# An antibody Fv against a Streptosporangiaceae Nudix hydrolase domain

The starting design was an antibody Fv of 234 residues, modelled against a Nudix hydrolase domain-containing protein from Streptosporangiaceae. Every structure and outcome here came from computational prediction, and none from an assay. Residues are numbered sequentially along each chain, not by an antibody scheme.

Target sequence: MIPADVFYAGLHKVAAAAGGFITDPSGRVLLVKPNYRDHWGWPGGHVDEGESPEAACGREVLEELGLTAEVGRLLVLQWVPPLDDRPVPLVHFLFDCGTIVDGTSVVLQAEELDGYGFFTIEEAAALLPPYLLARLSAARDAREADATVYLGSAW

Starting design: VH: QVQLVQSGAEVKKPGSSVKVSCKASGGSLNDLNVSWVRQAPGQGLEYLGWILVLVGSPKYNEKFKGRVTITADKSTSTAYMELSSLRSEDTAVYYCARREKGEKGGGALAYWGQGTMVTVSS VL: DVVMTQSPLSLPVTLGQPASISCRSSQSLLLRKGTNTLYWFQQRPGQSPRRLIYKASNRDSGVPDRFSGSGSGTDFTLKISRVEAEDVGVYYCMQNLRDPLTFGQGTKLEIK

Co-folded model of the target and the binder:
Amino acid sequence: MIPADVFYAGLHKVAAAAGGFITDPSGRVLLVKPNYRDHWGWPGGHVDEGESPEAACGREVLEELGLTAEVGRLLVLQWVPPLDDRPVPLVHFLFDCGTIVDGTSVVLQAEELDGYGFFTIEEAAALLPPYLLARLSAARDAREADATVYLGSAW
Amino acid sequence: QVQLVQSGAEVKKPGSSVKVSCKASGGSLNDLNVSWVRQAPGQGLEYLGWILVLVGSPKYNEKFKGRVTITADKSTSTAYMELSSLRSEDTAVYYCARREKGEKGGGALAYWGQGTMVTVSS
Amino acid sequence: DVVMTQSPLSLPVTLGQPASISCRSSQSLLLRKGTNTLYWFQQRPGQSPRRLIYKASNRDSGVPDRFSGSGSGTDFTLKISRVEAEDVGVYYCMQNLRDPLTFGQGTKLEIK
Repeated sequence: MIPADVFYAGLHKVAAAAGGFITDPSGRVLLVKPNYRDHWGWPGGHVDEGESPEAACGREVLEELGLTAEVGRLLVLQWVPPLDDRPVPLVHFLFDCGTIVDGTSVVLQAEELDGYGFFTIEEAAALLPPYLLARLSAARDAREADATVYLGSAW
Repeated sequence: QVQLVQSGAEVKKPGSSVKVSCKASGGSLNDLNVSWVRQAPGQGLEYLGWILVLVGSPKYNEKFKGRVTITADKSTSTAYMELSSLRSEDTAVYYCARREKGEKGGGALAYWGQGTMVTVSS
Repeated sequence: DVVMTQSPLSLPVTLGQPASISCRSSQSLLLRKGTNTLYWFQQRPGQSPRRLIYKASNRDSGVPDRFSGSGSGTDFTLKISRVEAEDVGVYYCMQNLRDPLTFGQGTKLEIK
């Protein structure tokens, strides 16, 4: 019988990250611009040891935007193959974090973020790589349908 | 070489407005975040706000909300700061500055413009 | 807003001697990943501010190695191991944790 620690150390590993899907009343999506990337993305980040994806979402939204979000339904679960400098697959959890009426309540974490904004799908197309634009479209559809969507590696 | 070049000195009367420009060169428009900082004579540095030039959406220090307007022209890579209802205490050097683009975020306010002296007097 | 407090505000120093400037923040500037969001700037007479130290302890390119930054959380220090005539000016700390960015009051360094 193989000891459990040896067995699990031998398994292939994947990264996990969580983000918040936040909109304004007109349905524009809140995106952030990390200073370490050439493109926009969701408020969010990696799931820490001992942390659920829901907790990571709430923590990152609070850290990055100063917002205490009510983390709701999982809208999109996306498998992202190794990409750029990440050598392992990533599983991304995008949660419904509702609608904010007044963007002046946002307090941006200035060290890692260049800024934030609310965008339509069309505006986002110039700001997001294809896999994130697919995630955005799926998130809007999932919220409208009161559902959860899985996106595989085809995008 | 990243450079920020500001418009020239201005002398203004109380109650008027001033618009200072900051033209960026030597970097990517995609991550051009321009911050505005002022310094009254003999005083410290005071942050006014910022703008992402590509997007055109500013954020203000709440202390100045209502009197300061920050805009951008992405076609010329230029940010503008306009201060209205000028008072004598608005006499200051106005700086634009931007972050360093680099791995892991090279940090805030790495590059500064030369400054624009705005003098408010009757 | 995060309040930044420097001491001393005036720092006369003999040429060739060390100098030390303290900066304290009203809340921790340490991110969970270990980055301190604290910056140091030098402003020589008649010039724009120049960044010296980023993220608490990293010297910018072209900054002499006699300058060093240290500290974590709420307490930070800028040190100059041997003050030179060209070091005259005002030194500011700044936090980059939360918008709006805020500066310390400044420390005026003079040669006695």

The light chain cradled an acidic target loop running from Val106 to Glu112. Light Asn96, Leu97 and Asp99 paired with its backbone, while light Leu31, Thr37, Tyr39 and Lys55 surrounded target Glu111. To one side, light Arg32 formed salt bridges with target Asp48 and Glu63.

The heavy chain covered the adjoining strand. Heavy Trp50, Leu52 and Val55 lay over a largely hydrophobic patch of target Trp40, Leu108, Gly115 and Phe119, and heavy Asn33 and Arg99 held target Asp114.

## The Glu111 pocket and the hydrophobic patch

Mutating light tyrosine 39 to phenylalanine probably lowered affinity sharply, per the model. The tyrosine had leaned against target Glu111 and hydrogen-bonded to it, whereas the variant could not be placed reliably on the target. Phenylalanine keeps the ring and lacks only the hydroxyl, which suggests that the hydrogen bond was important.

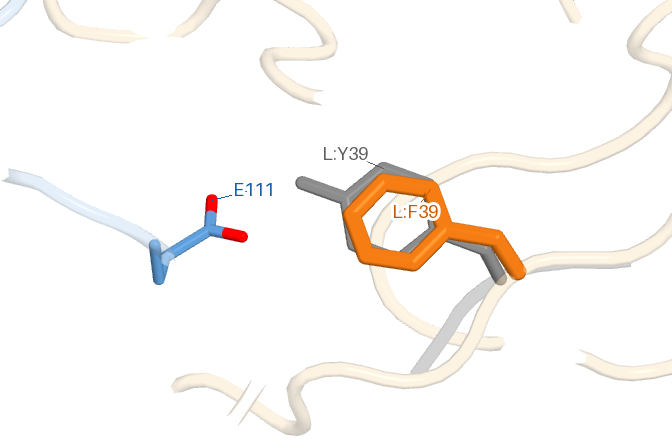
Light tyrosine 39 to phenylalanine beside target Glu111, with the old side chain gray, the new one orange and the target blue. The close-ups each come from a single predicted structure, whose polar contacts are dashed; the text follows the consensus of the predictions, so the two can differ.

Heavy leucine 54 to phenylalanine and heavy valine 55 to proline together made for a better predicted binder. The leucine had only grazed target Leu127, but the larger phenylalanine rested against it, and proline kept valine's contacts with target Trp40 and Phe119. Nearby, heavy Leu52 reached target Lys33 and heavy Lys59 reached target Tyr116, although the light chain lost some packing on target Glu111 and Glu112. Fuller coverage of the hydrophobic patch may explain the gain, but neither mutation was tested alone. Both were carried forward into the parent sequence, the best design at any point and the basis for each comparison.

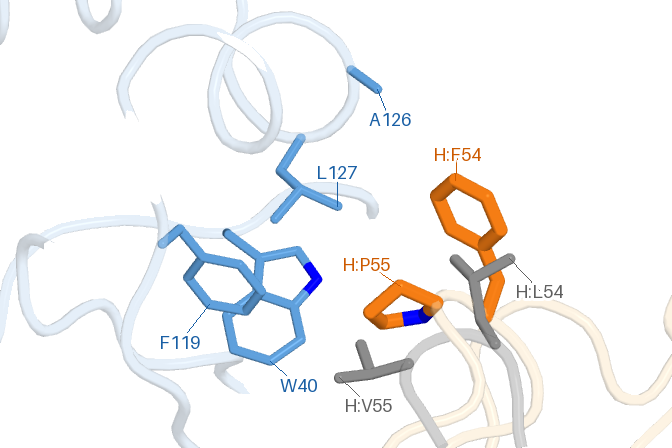
Heavy leucine 54 to phenylalanine and valine 55 to proline, with target Trp40, Phe119, Ala126 and Leu127.

## The light-chain arginines

Heavy aspartate 31 to arginine with light arginine 98 to glycine was predicted to make the binder stick far less tightly. The aspartate had sat near the like charge of target Asp38, and light Arg98 had hydrogen-bonded to the backbone of target Glu63 and Val107 while lying against that valine. Reversing the charge beside Asp38 looked favorable on paper, but the pair gave no dependable complex in which to check it.

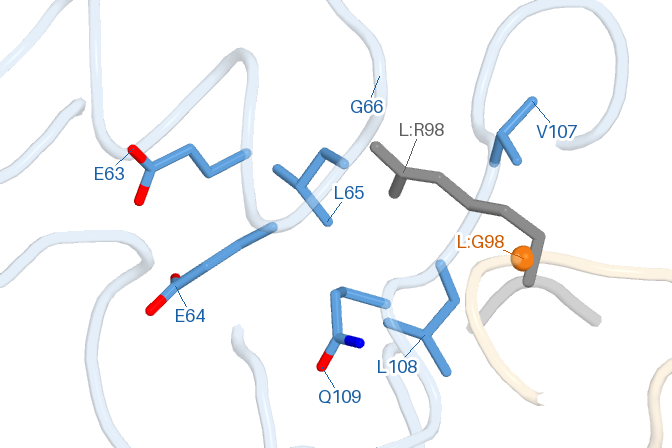
Light arginine 98 to glycine, with target Glu63 to Gly66 and Val107 to Gln109.

The light arginine 32 to lysine variant was compared with the parent sequence, and its predicted binding was judged worse. Arginine had bridged target Asp48 and Glu63 and stacked against target Arg59 despite their shared charge. Lysine kept the Asp48 salt bridge and the nearby repulsion, but lost the Glu63 bridge and the stacking. The broad, flat guanidinium group seemed to span this site better than a compact amine.

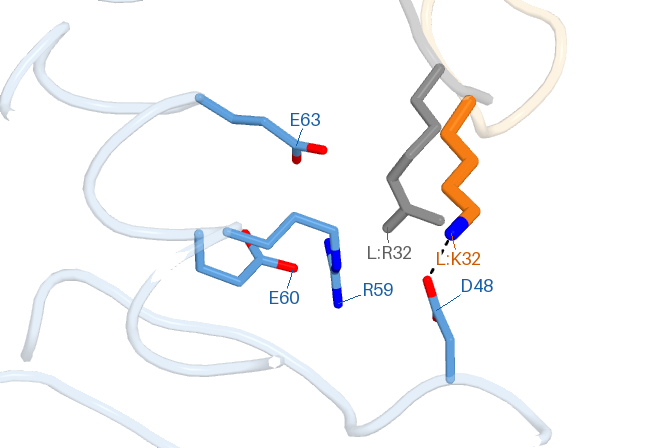
Light arginine 32 to lysine among target Asp48, Arg59, Glu60 and Glu63.

With heavy lysine 59 to tyrosine and light arginine 98 to tyrosine in place, computed binding fell steeply. The lysine had touched target Tyr116, and the arginine had bonded to the backbone of target Glu63 and Val107. The variant had no trustworthy binding mode. Removing positive side chains from an acidic site may have hurt, but the mutations could not be separated.

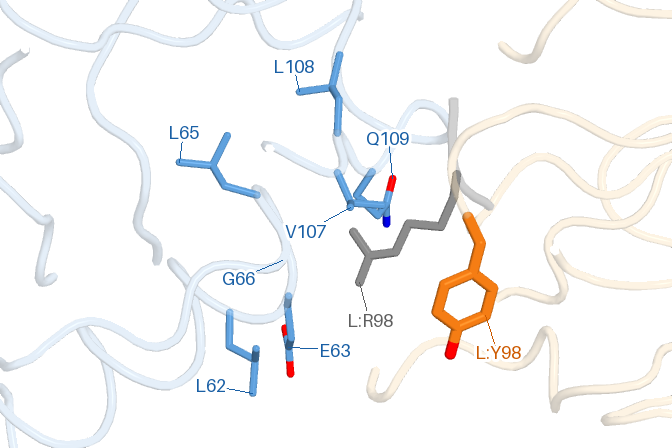
Light arginine 98 to tyrosine near target Leu62, Glu63, Val107 and Gln109.

## Around target Asp114 and the acidic loop

Heavy asparagine 33 to tyrosine with heavy glutamate 103 to methionine was expected to weaken binding greatly. Tyrosine still touched target Asp114 but lacked the asparagine's hydrogen bond to its backbone. Methionine removed a repulsion with target Asp85 and settled against target Tyr36. The lost bond may have outweighed those apparent gains, though either mutation could have been responsible.

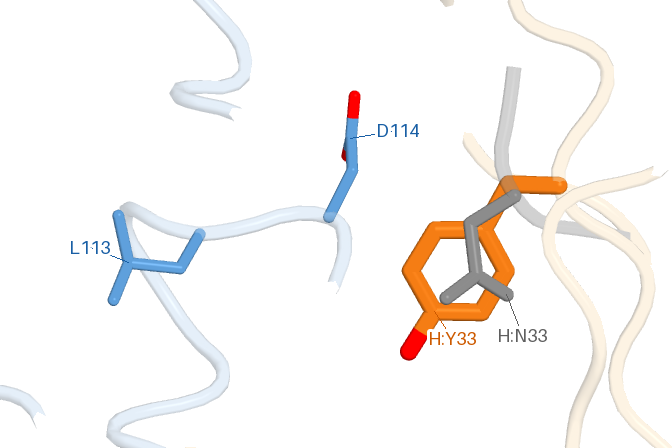
Heavy asparagine 33 to tyrosine beside target Leu113 and Asp114.

According to the model, light lysine 33 to tyrosine with light threonine 35 to lysine probably cut affinity severely. Light Lys33 had formed a salt bridge with target Glu112, while the threonine had merely brushed target Glu111. No clear docking emerged. The pair preserved net charge, hinting that the placement and shape of side chains mattered too.

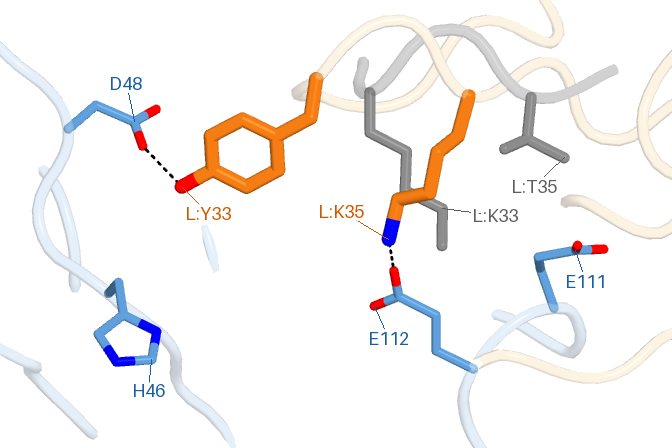
Light lysine 33 to tyrosine and threonine 35 to lysine, with target His46, Asp48, Glu111 and Glu112.

Light lysine 33 to asparagine with light arginine 98 to tryptophan made for a much worse predicted binder. Neutral asparagine cannot form the salt bridge to target Glu112, and tryptophan is poorly suited to copying arginine's bonds to the backbone of target Glu63 and Val107. Either loss may have counted, as the modelled complex was too uncertain to show new contacts.

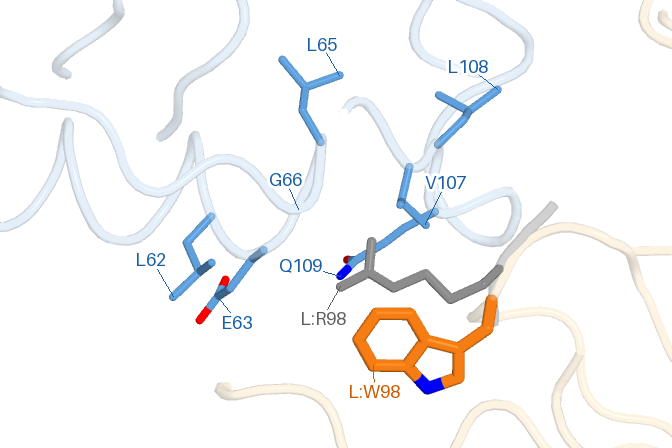
Light arginine 98 to tryptophan near target Leu62, Glu63, Val107 and Gln109.

On its own, light arginine 98 to glycine made the binder stick far less tightly in the prediction. Glycine has no side chain to reach target Glu63 or cover target Val107, and the Fv found no convincing position. This mutation was therefore enough to account for the earlier result with heavy aspartate 31 to arginine, whose own effect remained unknown.

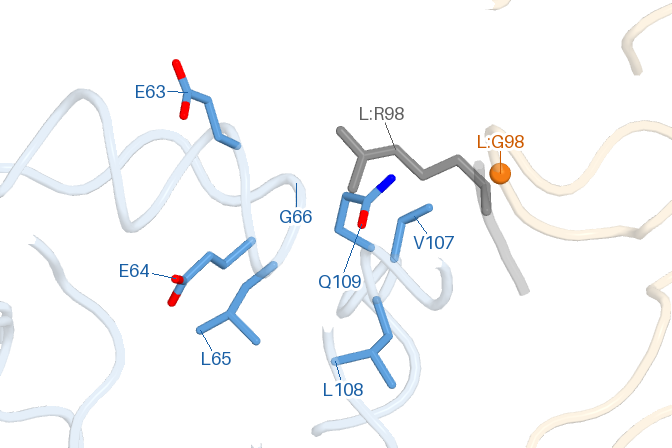
Light arginine 98 to glycine, with target Glu63, Glu64, Val107 and Leu108.

When heavy arginine 99 to asparagine was set against the parent sequence, its modelled binding was judged worse. Arginine had lain against target Asn35 and hydrogen-bonded to the backbone of target Glu111, while the shorter asparagine bonded to target Asp114 instead. Light Lys33 and Lys55 regained some packing, but the bonds from light Leu97 to target Ala110 and from light Arg98 to target Glu63 disappeared. Arginine's reach and charge may have helped seat the loop between the chains.

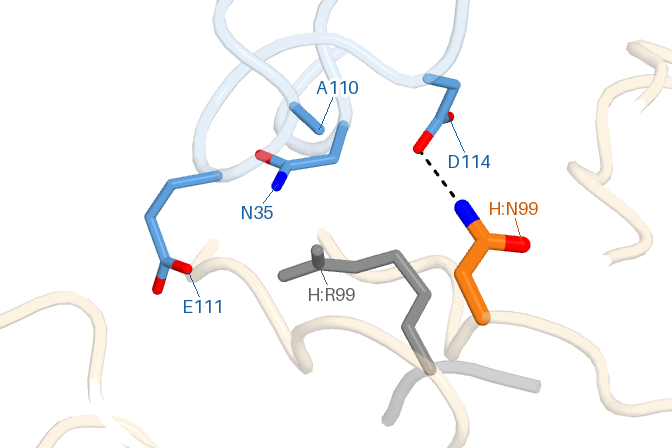
Heavy arginine 99 to asparagine among target Asn35, Ala110, Glu111 and Asp114.

With light arginine 32 changed to tyrosine, predicted binding dropped a long way. Tyrosine cannot replace the salt bridges to target Asp48 and Glu63, and the model settled on no reliable arrangement. Alongside the milder loss with lysine, this suggested that the position needed positive charge and did best with arginine's shape.

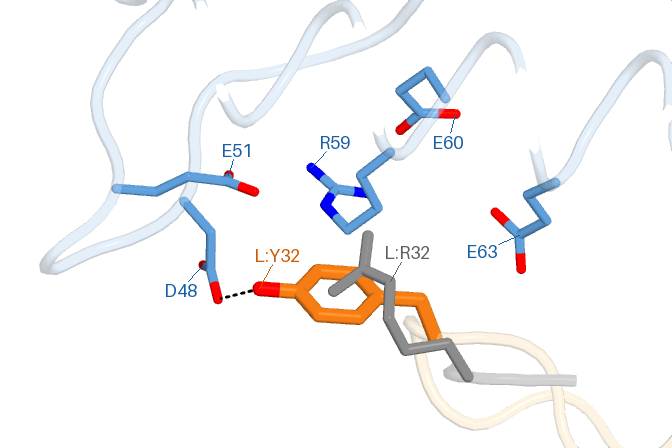
Light arginine 32 to tyrosine among target Asp48, Glu51, Arg59, Glu60 and Glu63.

## Heavy CDR2 and the light-chain rim near target Gln109

Heavy proline 58 to lysine was expected to strengthen binding greatly. Neither residue made lasting contact with the target, and the only new interaction was heavy Trp50 against target Tyr116. Releasing proline's backbone constraint or adding positive charge might have helped, but the contacts did not explain so large a gain. The mutation joined the parent sequence.

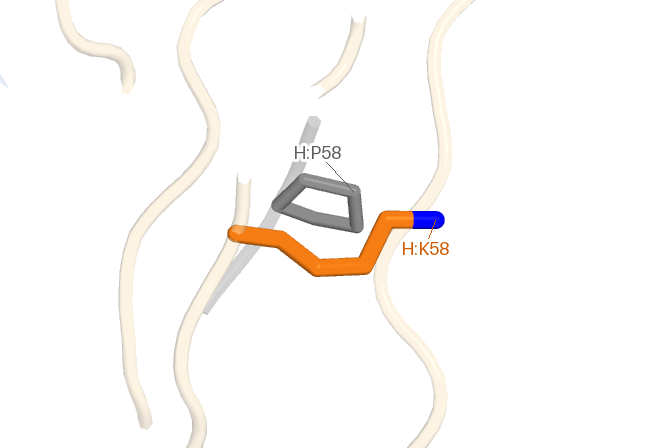
Heavy proline 58 to lysine, with no target residue near enough to be drawn.

Per the model, heavy serine 57 to threonine probably left affinity about the same. Serine had skimmed target Trp40, Tyr116, Gly117 and Phe119, and threonine, with its extra methyl group, made firmer contact with Phe119. That apparently added little, and the parent sequence kept serine.

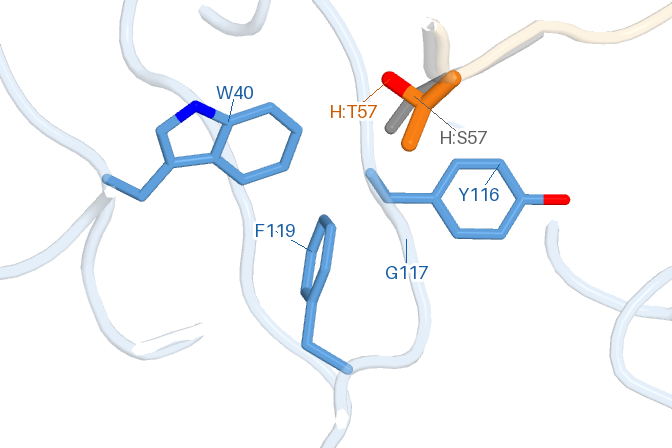
Heavy serine 57 to threonine beside target Trp40, Tyr116, Gly117 and Phe119.

Heavy leucine 52 to alanine with light arginine 98 to lysine made for a far poorer binder in the model. Leucine had fitted against target Lys33, Trp40, Asp114 and Gly115, whereas alanine scarcely reached Asp114 and Gly115. Lysine kept none of arginine's hold on target Glu63 and Val107. Heavy Trp50 shifted from target Gly115 to Leu108, and heavy Phe54 picked up target Trp40 and Phe119, without making up the difference. Both mutations removed contacts, so both may have contributed.

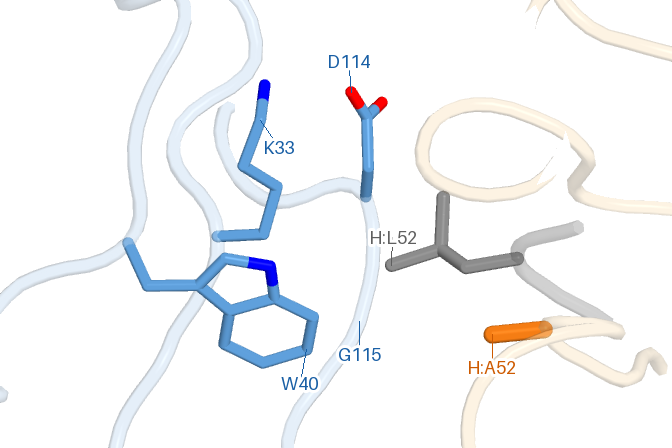
Heavy leucine 52 to alanine among target Lys33, Trp40, Asp114 and Gly115.

Heavy tryptophan 50 to glutamate with light leucine 31 to histidine was predicted to loosen the binder's grip drastically. Tryptophan had covered target Gly115 and Tyr116, and leucine had lain along target Gln109, Glu111 and Glu112. The variant could not be docked with confidence. Replacing a large ring with an acid near an acidic surface was a plausible cause, but the histidine could not be ruled out.

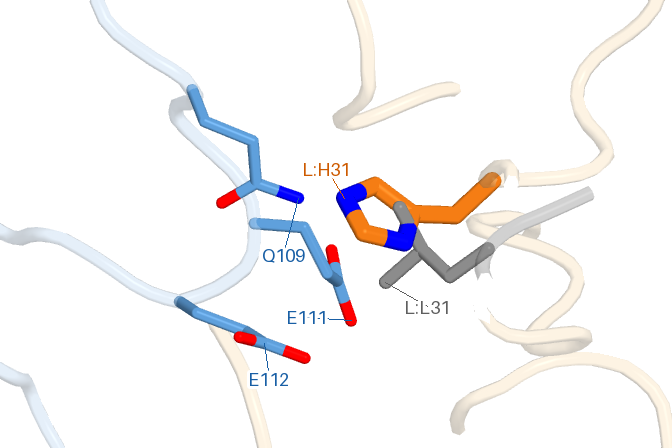
Light leucine 31 to histidine beside target Gln109, Glu111 and Glu112.

The light leucine 97 to histidine variant was judged about equivalent to the parent sequence in predicted binding. Histidine preserved the main-chain hydrogen bond to target Ala110 and added hydrogen bonding to target Gln109, which may only have replaced bonds to water. Leucine was retained.

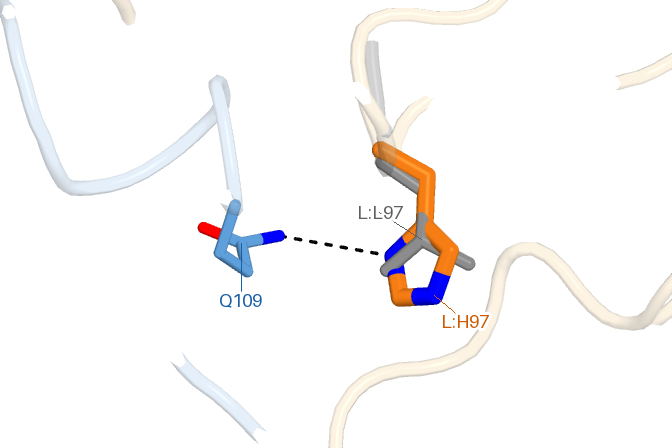
Light leucine 97 to histidine beside target Gln109.

## The whole interface

The best design carried heavy leucine 54 to phenylalanine, heavy valine 55 to proline and heavy proline 58 to lysine, with the light chain unchanged. It was predicted to bind far better than the starting design, and its interface was modelled with confidence.

Final design: VH: QVQLVQSGAEVKKPGSSVKVSCKASGGSLNDLNVSWVRQAPGQGLEYLGWILVFPGSKKYNEKFKGRVTITADKSTSTAYMELSSLRSEDTAVYYCARREKGEKGGGALAYWGQGTMVTVSS VL: DVVMTQSPLSLPVTLGQPASISCRSSQSLLLRKGTNTLYWFQQRPGQSPRRLIYKASNRDSGVPDRFSGSGSGTDFTLKISRVEAEDVGVYYCMQNLRDPLTFGQGTKLEIK

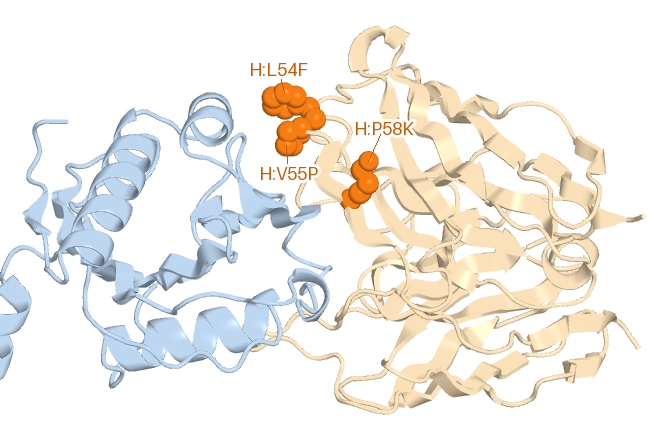
The final complex, with the target pale blue, the binder pale orange and the side chains that differ from the start as orange spheres.

On the acidic side of the target, the predictions favored hydrogen-bond donors and well-placed positive charge. Single mutations supported tyrosine at light 39 for target Glu111, arginine at light 32 for target Asp48 and Glu63, arginine at light 98 for target Glu63 and Val107, and arginine at heavy 99 near target Glu111 and Asp114.

Over the hydrophobic patch, they favored phenylalanine and proline together at heavy 54 and 55, with lysine in place of proline at heavy 58, just outside the contact surface. Paired mutations gave weaker grounds for keeping bulky hydrophobic residues at heavy 50, heavy 52 and light 31, asparagine at heavy 33, and lysine at heavy 59 and light 33. Heavy 57 and light 97 each tolerated a substitution without benefit.

The predictions argued against removing the hydroxyl that met target Glu111, trading the interface arginines for aromatic or short neutral residues, and assuming that lysine could stand in for arginine.